Single and paired substitutions in a nanobody against ribonuclease VapC

The site on the bacterial ribonuclease VapC posed a problem of mixed chemistry: its largely helical surface combined nonpolar side chains with polar ones and exposed backbone. A binder had to cover the former without leaving the latter buried and short of hydrogen bonds. All structures and outcomes reported here were computed predictions, not measurements.

Target sequence: MGSCDGADRKNSSPRTRLECPAGGWSRPQVIYLLDTNIVIYFLRGASPALTQRVLNSTAEDLAISTISAGELLYGLSRLPSSRRAKQLDQQLNALLAAIKVQPLPVEAASHYGVIKAALDSSGTPIGGNDLWIAAHALAGNMTLVTHNTRAFDRVPGLKIDNWV

Starting nanobody (VHH): QVQLVESGGSLVQPGGSLRLSCAASGRTDLIFAMGWFRQAPGKEREFVAAIILISGSTNYADSAKGRFTLSRDNTKNTVYLQMNSLKPDDTAVYYCAAPTFFSGLSNPSSYDYWGQGTQVTVSS

This is the structural model for those sequences.
């Protein structure tokens, strides 16, 4: 039977999830990559439209880049000690455990190089992490969800949406 | 590791009000949101409302909008569902739940932690 539903598969002690054999089936593709500021807007409750869109989305369709996870954790690490900062720490870490964090794929490197060369040539650069996030979205054929549409509109081939 | 305990379910007349509570205990550091679902006899469990604990932002099913208000008290690890203008169609067991996924919070499959439920009955 080559299915993922085998009898009692204890395949890895700490995890019970089974990967199908090569050539069996593949996971659903991520559709939307949320940029760092969208996650911050969501956590702050700054946009009811964003909140509703995220809460009603299929969880498998959404992800953030490792780049954004790093930016969020940096922002948390800078907070002065307080009871509120501890609560934000706990809730942000719970959220990061619940959201799909996509590692930056090797294919993003060629998108990064091409985009950076083109934007530098035209005198319209974008920030380094934003450029990596754009390259990540292109490499994964994902729509980038961002409130900063002006910066990202300059990236050729990038699909952009704004849920704010 | 997370325990959820609902309370406040009761028999009420149509047009009445009722406030449900859900207290979380254990590893409450693992939860970022909480939701309410309900199940009437013979029906599937349906979404009522969800709240993001850090911000207080909420989302409601259409059947709840305008009548139900979900709020939280993070110091008590508790969420409250205020239900006003109750109708016989609101009769159900109400469940509190906490998700393991960032999104899809209107879908019961996004939730790993469930309370045992509290009965709400609306009849004259």
């Amino acid at each position: 039977m080559g299915s993922c539903d085998g009898a009692d598969r204890k395949n890895s002690s700490p995890r019970t999830r089974l990967e199908c054999p090569a050539g069996g089936w593949s996971r659903p593709q991520v559709i939307y990559l949320l940029d760092t500021n969208i996650v911050i807007y969501f956590l702050r409750g700054a946009s009811p439209a964003l909140t509703q869109r995220v809460l009603n989305s299929t969880a498998e369709d959404l992800a953030i880049s490792t780049i954004s996870a790093g930016e969020l954790l940096y922002g948390l690490s800078r907070l002065p000690s307080s009871r509120r900062a501890k609560q934000l720490d706990q809730q942000l870490n719970a959220l990061l455990a619940a959201i799909k964090v996509q590692p930056l794929p090797v294919e993003a490197a060629s998108h990064y190089g091409v985009i950076k060369a083109a934007l530098d040539s035209s005198g319209t650069p974008i920030g380094g992490n934003d450029l990596w996030i754009a390259a990540h979205a292109l490499a994964g054929n994902m729509t980038l969800v961002t409130h900063n549409t002006r910066a990202f509109d300059r990236v050729p081939g990038l699909k952009i949406d704004n849920w704010v | 590791q997370v325990q959820l305990v609902e309370s406040g379910g009761s028999l009420v007349q149509p047009g009445g009000s009722l406030r449900l509570s859900c207290a979380a205990s254990g590893r409450t550091d693992l939860i970022f949101a909480m939701g309410w679902f309900r199940q009437a006899p013979g029906k599937e469990r349906e979404f009522v409302a969800a709240i993001i604990l850090i911000s207080g932002s909420t989302n409601y099913a259409d059947s709840a909008k305008g009548r139900f208000t979900l709020s939280r008290d993070n110091t008590k690890n508790t969420v409250y569902l205020q239900m006003n203008s109750l109708k016989p169609d609101d009769t159900a067991v109400y469940y509190c739940a906490a998700p393991t996924f960032f999104s899809g919070l209107s879908n019961p499959s996004s939730y790993d932690y469930w309370g045992q439920g509290t009965q709400v009955t609306v009849s004259s």

Residues were numbered sequentially along each chain, not by an antibody scheme. Each variant was built on the running best, initially the starting nanobody, and compared with it.

Step 1. N59E changed a CDR2 asparagine that lay against target Leu55 and hydrogen-bonded to target Asn56. The variant scored far below the starting design. It had no reliable docking geometry, perhaps because glutamate brought a charge beside the leucine and could not donate a hydrogen bond.

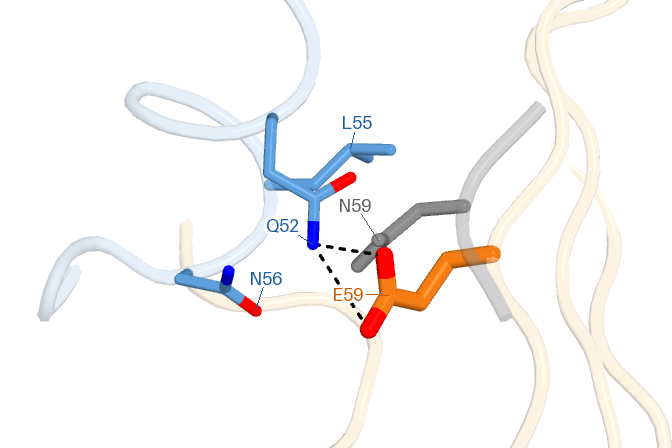
N59E near target Gln52, Leu55 and Asn56, with the old side chain in gray, the new one in orange and target residues in blue. Only one of the repeated predictions is pictured each time, with dashes for its possible hydrogen bonds; the text goes by what most predictions agree on, which may be fewer bonds.

Step 2. L105R replaced a CDR3 leucine that contacted target Leu55 and shared a backbone hydrogen bond with it. Predicted binding was much worse, and the model could not place the nanobody with confidence. A charged guanidinium group was probably a poor partner for this nonpolar contact.

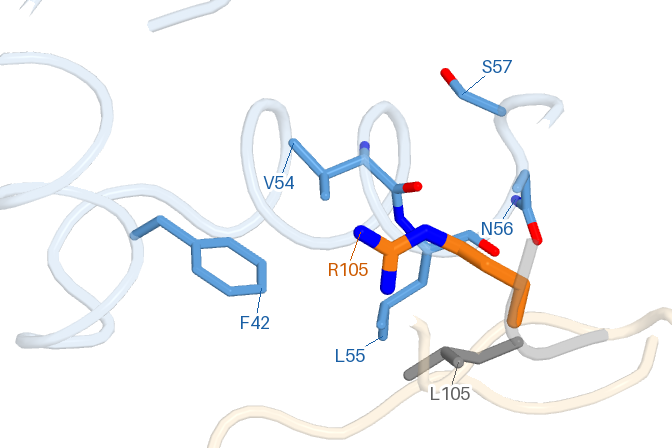
L105R, laid onto the earlier design's pose, with target Val54, Leu55 and Asn56.

Step 3. P99T/F102L altered two CDR3 residues. Binder Pro99 had no steady contact, whereas Phe102 sat among target Leu34, Phe42, Val54, Leu62, Leu95 and Ile99, its backbone hydrogen-bonded to target Ala98. The pair underperformed badly in silico, leaving the binding mode uncertain. A looser loop or a less well filled pocket could have been responsible.

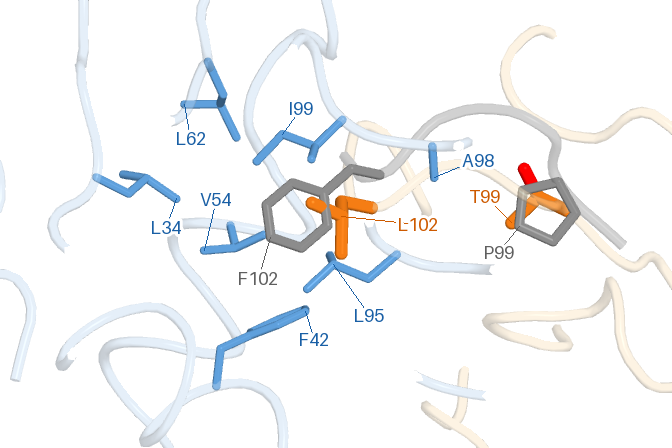
P99T/F102L with target Phe42, Val54, Leu62, Leu95 and Ile99.

Step 4. S103G removed a CDR3 side chain that rested on target Val54 and Leu62. This was predicted to stabilize the complex, and the variant became the running best. Glycine only grazed the target, while binder Phe32 lost contact with target Ala94 and Leu95, and binder Ile54 lost a backbone hydrogen bond to target Gln91. The contacts did not explain the gain; glycine may have eased the loop's turn.

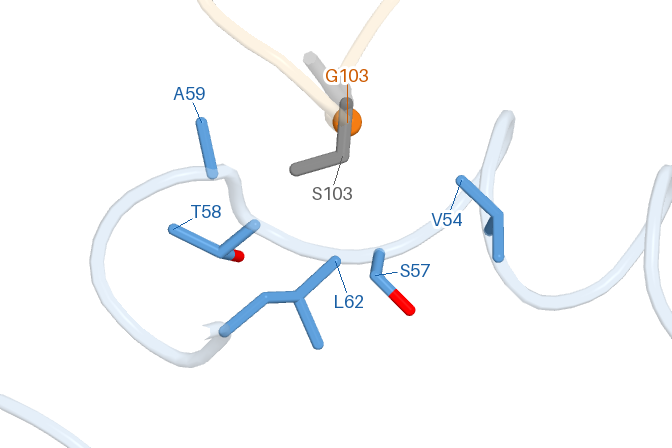
S103G with target Val54, Ser57, Ala59 and Leu62.

Step 5. L105I exchanged the leucine lying against target Leu55 for its isomer. The variant scored below the running best. Isoleucine kept both the side-chain contact and the backbone hydrogen bond, but binder Asn59 no longer reached that target residue. Branching close to the backbone may have disturbed the local fit.

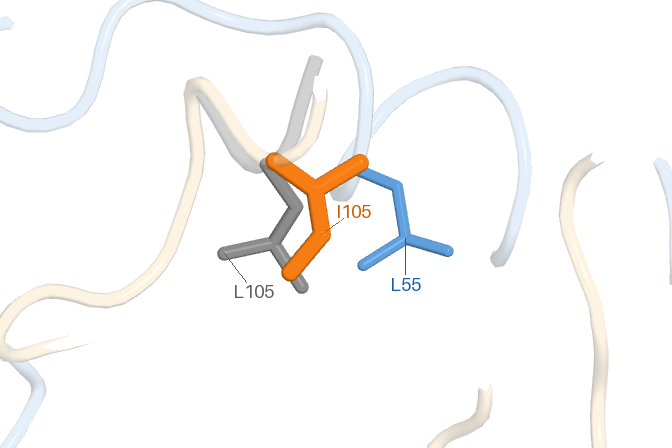
L105I with target Leu55.

Step 6. F102Y added a hydroxyl to the binder ring enclosed by target Phe42, Val54, Leu62, Leu95, Ala98 and Ile99. The substitution was predicted to destabilize the complex severely, and no dependable arrangement emerged. The nonpolar pocket probably offered the hydroxyl neither room nor a partner.

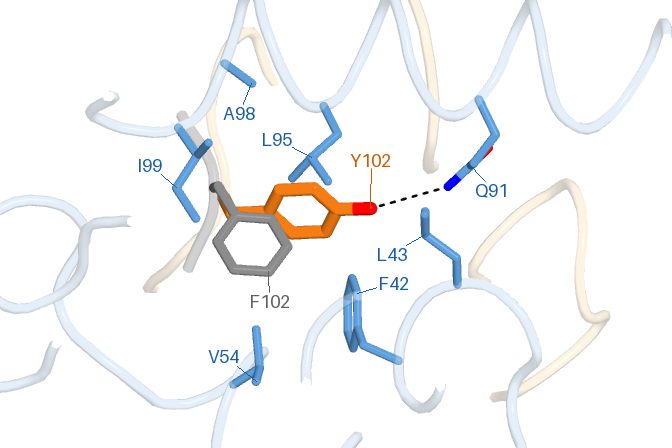
F102Y with target Phe42, Val54, Leu95 and Ile99.

Step 7. F102G took the same ring out of that pocket altogether. The variant fell far below the running best in silico and lacked a well-defined docked structure. Glycine presumably left the pocket empty, forfeiting the burial of nonpolar surface.

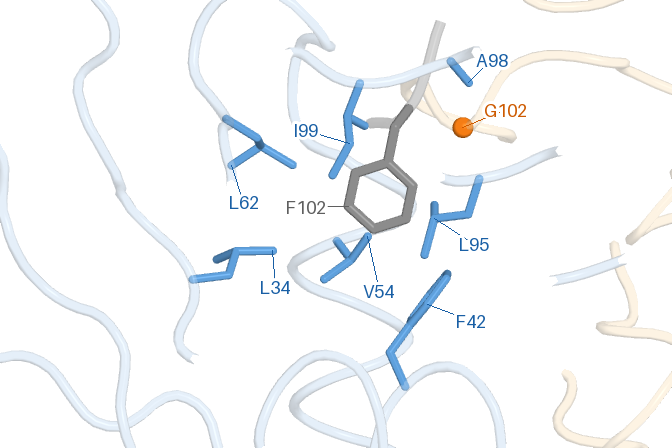
F102G with target Phe42, Val54, Leu62 and Leu95.

Step 8. F32L shrank a CDR1 phenylalanine that touched target Ala98. The nanobody was predicted to bind much worse, with its position unresolved. So modest a contact hardly explained the loss, although the ring may also have supported the neighboring binder loops.

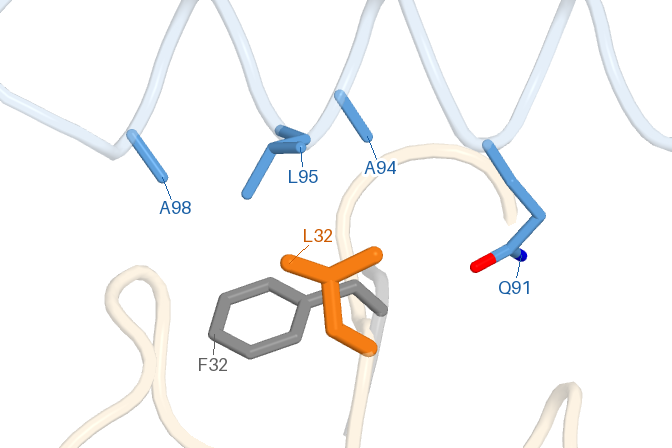
F32L with target Ala94, Leu95 and Ala98.

Step 9. F102K put lysine in place of the ring lodged among target Phe42, Val54, Leu95 and their neighbors. It underperformed the running best by a wide margin in silico. No trustworthy complex was obtained, consistent with the cost of burying a charge among hydrocarbon side chains.

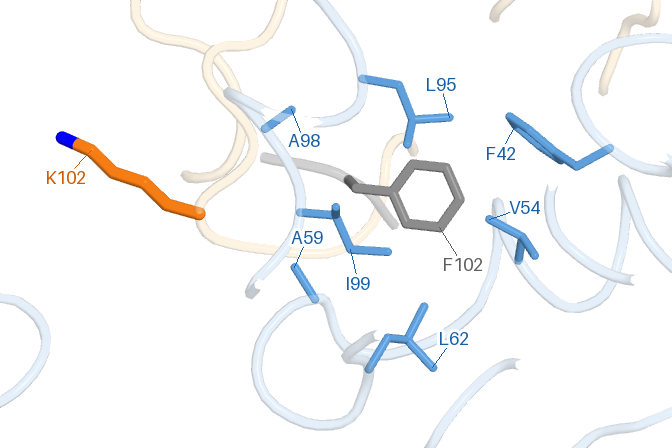
F102K, laid onto the earlier design's pose, with target Phe42, Val54, Leu62 and Leu95.

Step 10. G104F introduced a ring at a CDR3 glycine whose backbone hydrogen-bonded to the backbones of target Leu55 and Ser57. The result scored far below the running best and could not be docked convincingly. Such a close backbone approach may have left no space for a side chain.

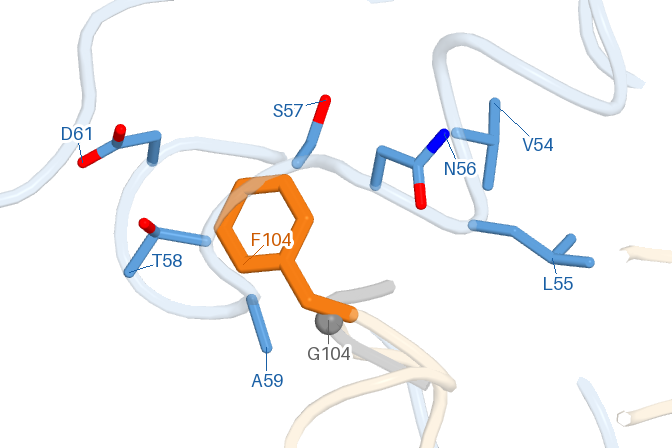
G104F, laid onto the earlier design's pose, with target Leu55, Asn56 and Ser57.

Step 11. G104K gave the same glycine, paired with target Leu55 and Ser57, a flexible, charged side chain. A large destabilization was predicted, again without a settled orientation. That lysine fared like phenylalanine suggested a limit on space or backbone conformation rather than on polarity.

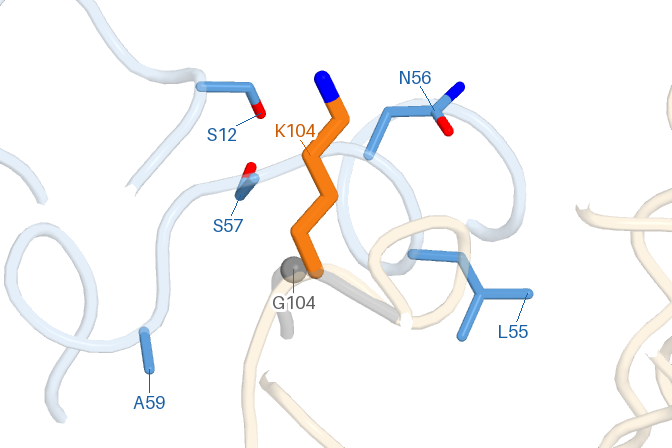
G104K with target Leu55, Asn56 and Ser57.

Step 12. L105M/S106I changed the CDR3 leucine that contacted target Leu55 and the adjacent serine, which only brushed target Leu55 and Asn56. The pair outperformed the running best in silico and was carried forward. Met105 kept the leucine's interactions, and Ile106 added a backbone hydrogen bond to target Leu55. Binder Phe32 and Phe102 regained target Ala94 and Leu34, respectively. The loop may have seated more closely, but neither substitution could be credited alone.

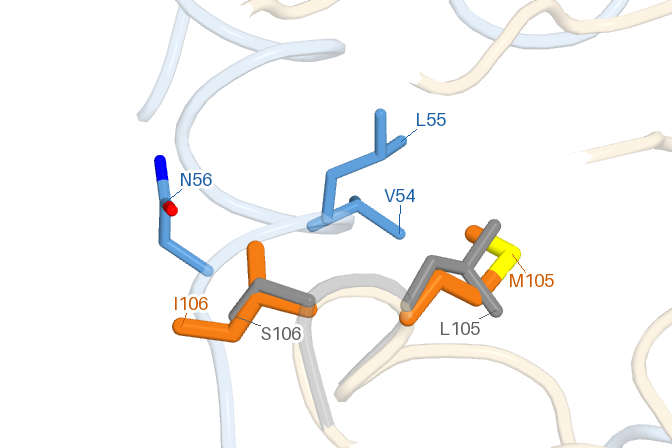
L105M/S106I with target Val54, Leu55 and Asn56.

Step 13. F101V shortened a CDR3 side chain that leaned on target Ala59. Predicted to bind better, this variant became the running best. Valine kept the contact, so the gain had no evident source; a compact residue may simply have fitted more easily beside the pocket.

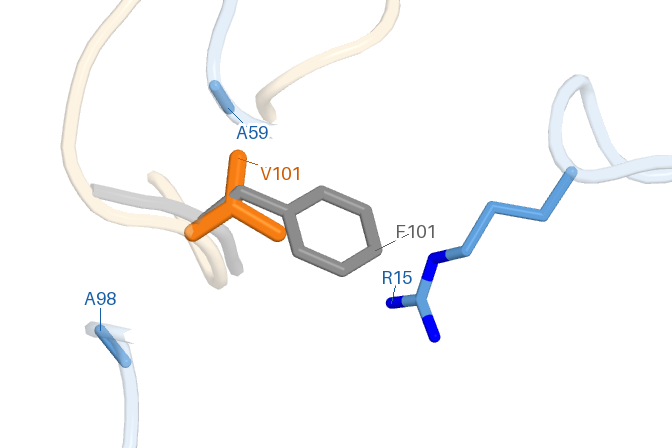
F101V with target Arg15, Ala59 and Ala98.

Step 14. V101I/F102L changed the valine touching target Ala59 and the phenylalanine filling the pocket. The variant scored below the running best. Ile101 made only glancing contact, and Leu102 kept its backbone bond to target Ala98 but no longer reached target Leu34, Leu62 or Leu95. Binder Asp29 and Phe32 also lost contacts, while binder Ile52, Asn59 and Gly104 gained some. Incomplete pocket filling was a plausible cause, although the substitutions were not separated.

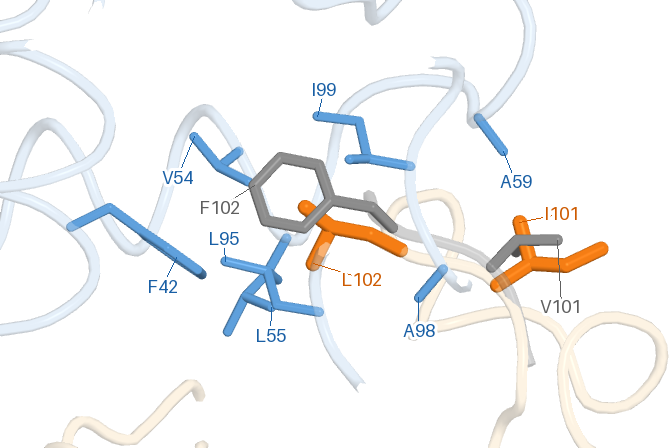
V101I/F102L with target Phe42, Val54, Ala59, Leu95 and Ile99.

Step 15. G104V placed a small branched side chain on the glycine, now backbone-bonded to target Val54 and Ser57. Predicted binding worsened sharply, and the model found no credible placement. As with phenylalanine and lysine, crowding or backbone strain was the likely cause.

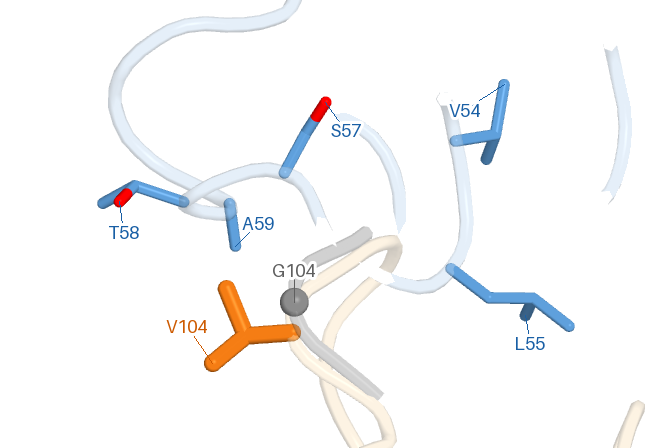
G104V with target Val54, Leu55 and Ser57.

The best design overall, from step 13, carried F101V/S103G/L105M/S106I. It scored far above the starting nanobody and had a confidently predicted interface.

Final nanobody: QVQLVESGGSLVQPGGSLRLSCAASGRTDLIFAMGWFRQAPGKEREFVAAIILISGSTNYADSAKGRFTLSRDNTKNTVYLQMNSLKPDDTAVYYCAAPTVFGGMINPSSYDYWGQGTQVTVSS

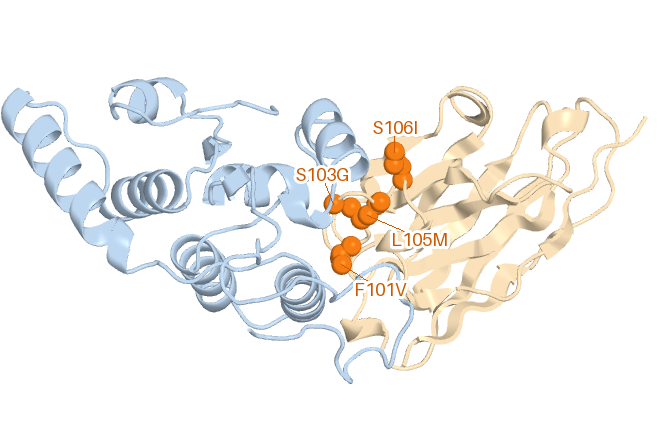
The final complex, with the target in pale blue, the binder in pale orange and side chains that differ from the start as orange spheres.

The predictions favored an interface built around binder Phe102, whose unsubstituted ring filled the nonpolar pocket of target Leu34, Phe42, Val54, Leu62, Leu95, Ala98 and Ile99. Around it they favored compact valine at binder position 101, glycines at 103 and 104, and Met105 together with Ile106, with residues 104 to 106 hydrogen-bonding to the backbone of target Val54, Leu55 and Ser57. Outside CDR3, binder Phe32 was preferred to leucine near target Ala98, and neutral binder Asn59 to glutamate near target Leu55. The computed results argued against polar or smaller replacements at binder position 102, a side chain at 104, arginine or isoleucine at 105, and added charge beside target Leu55.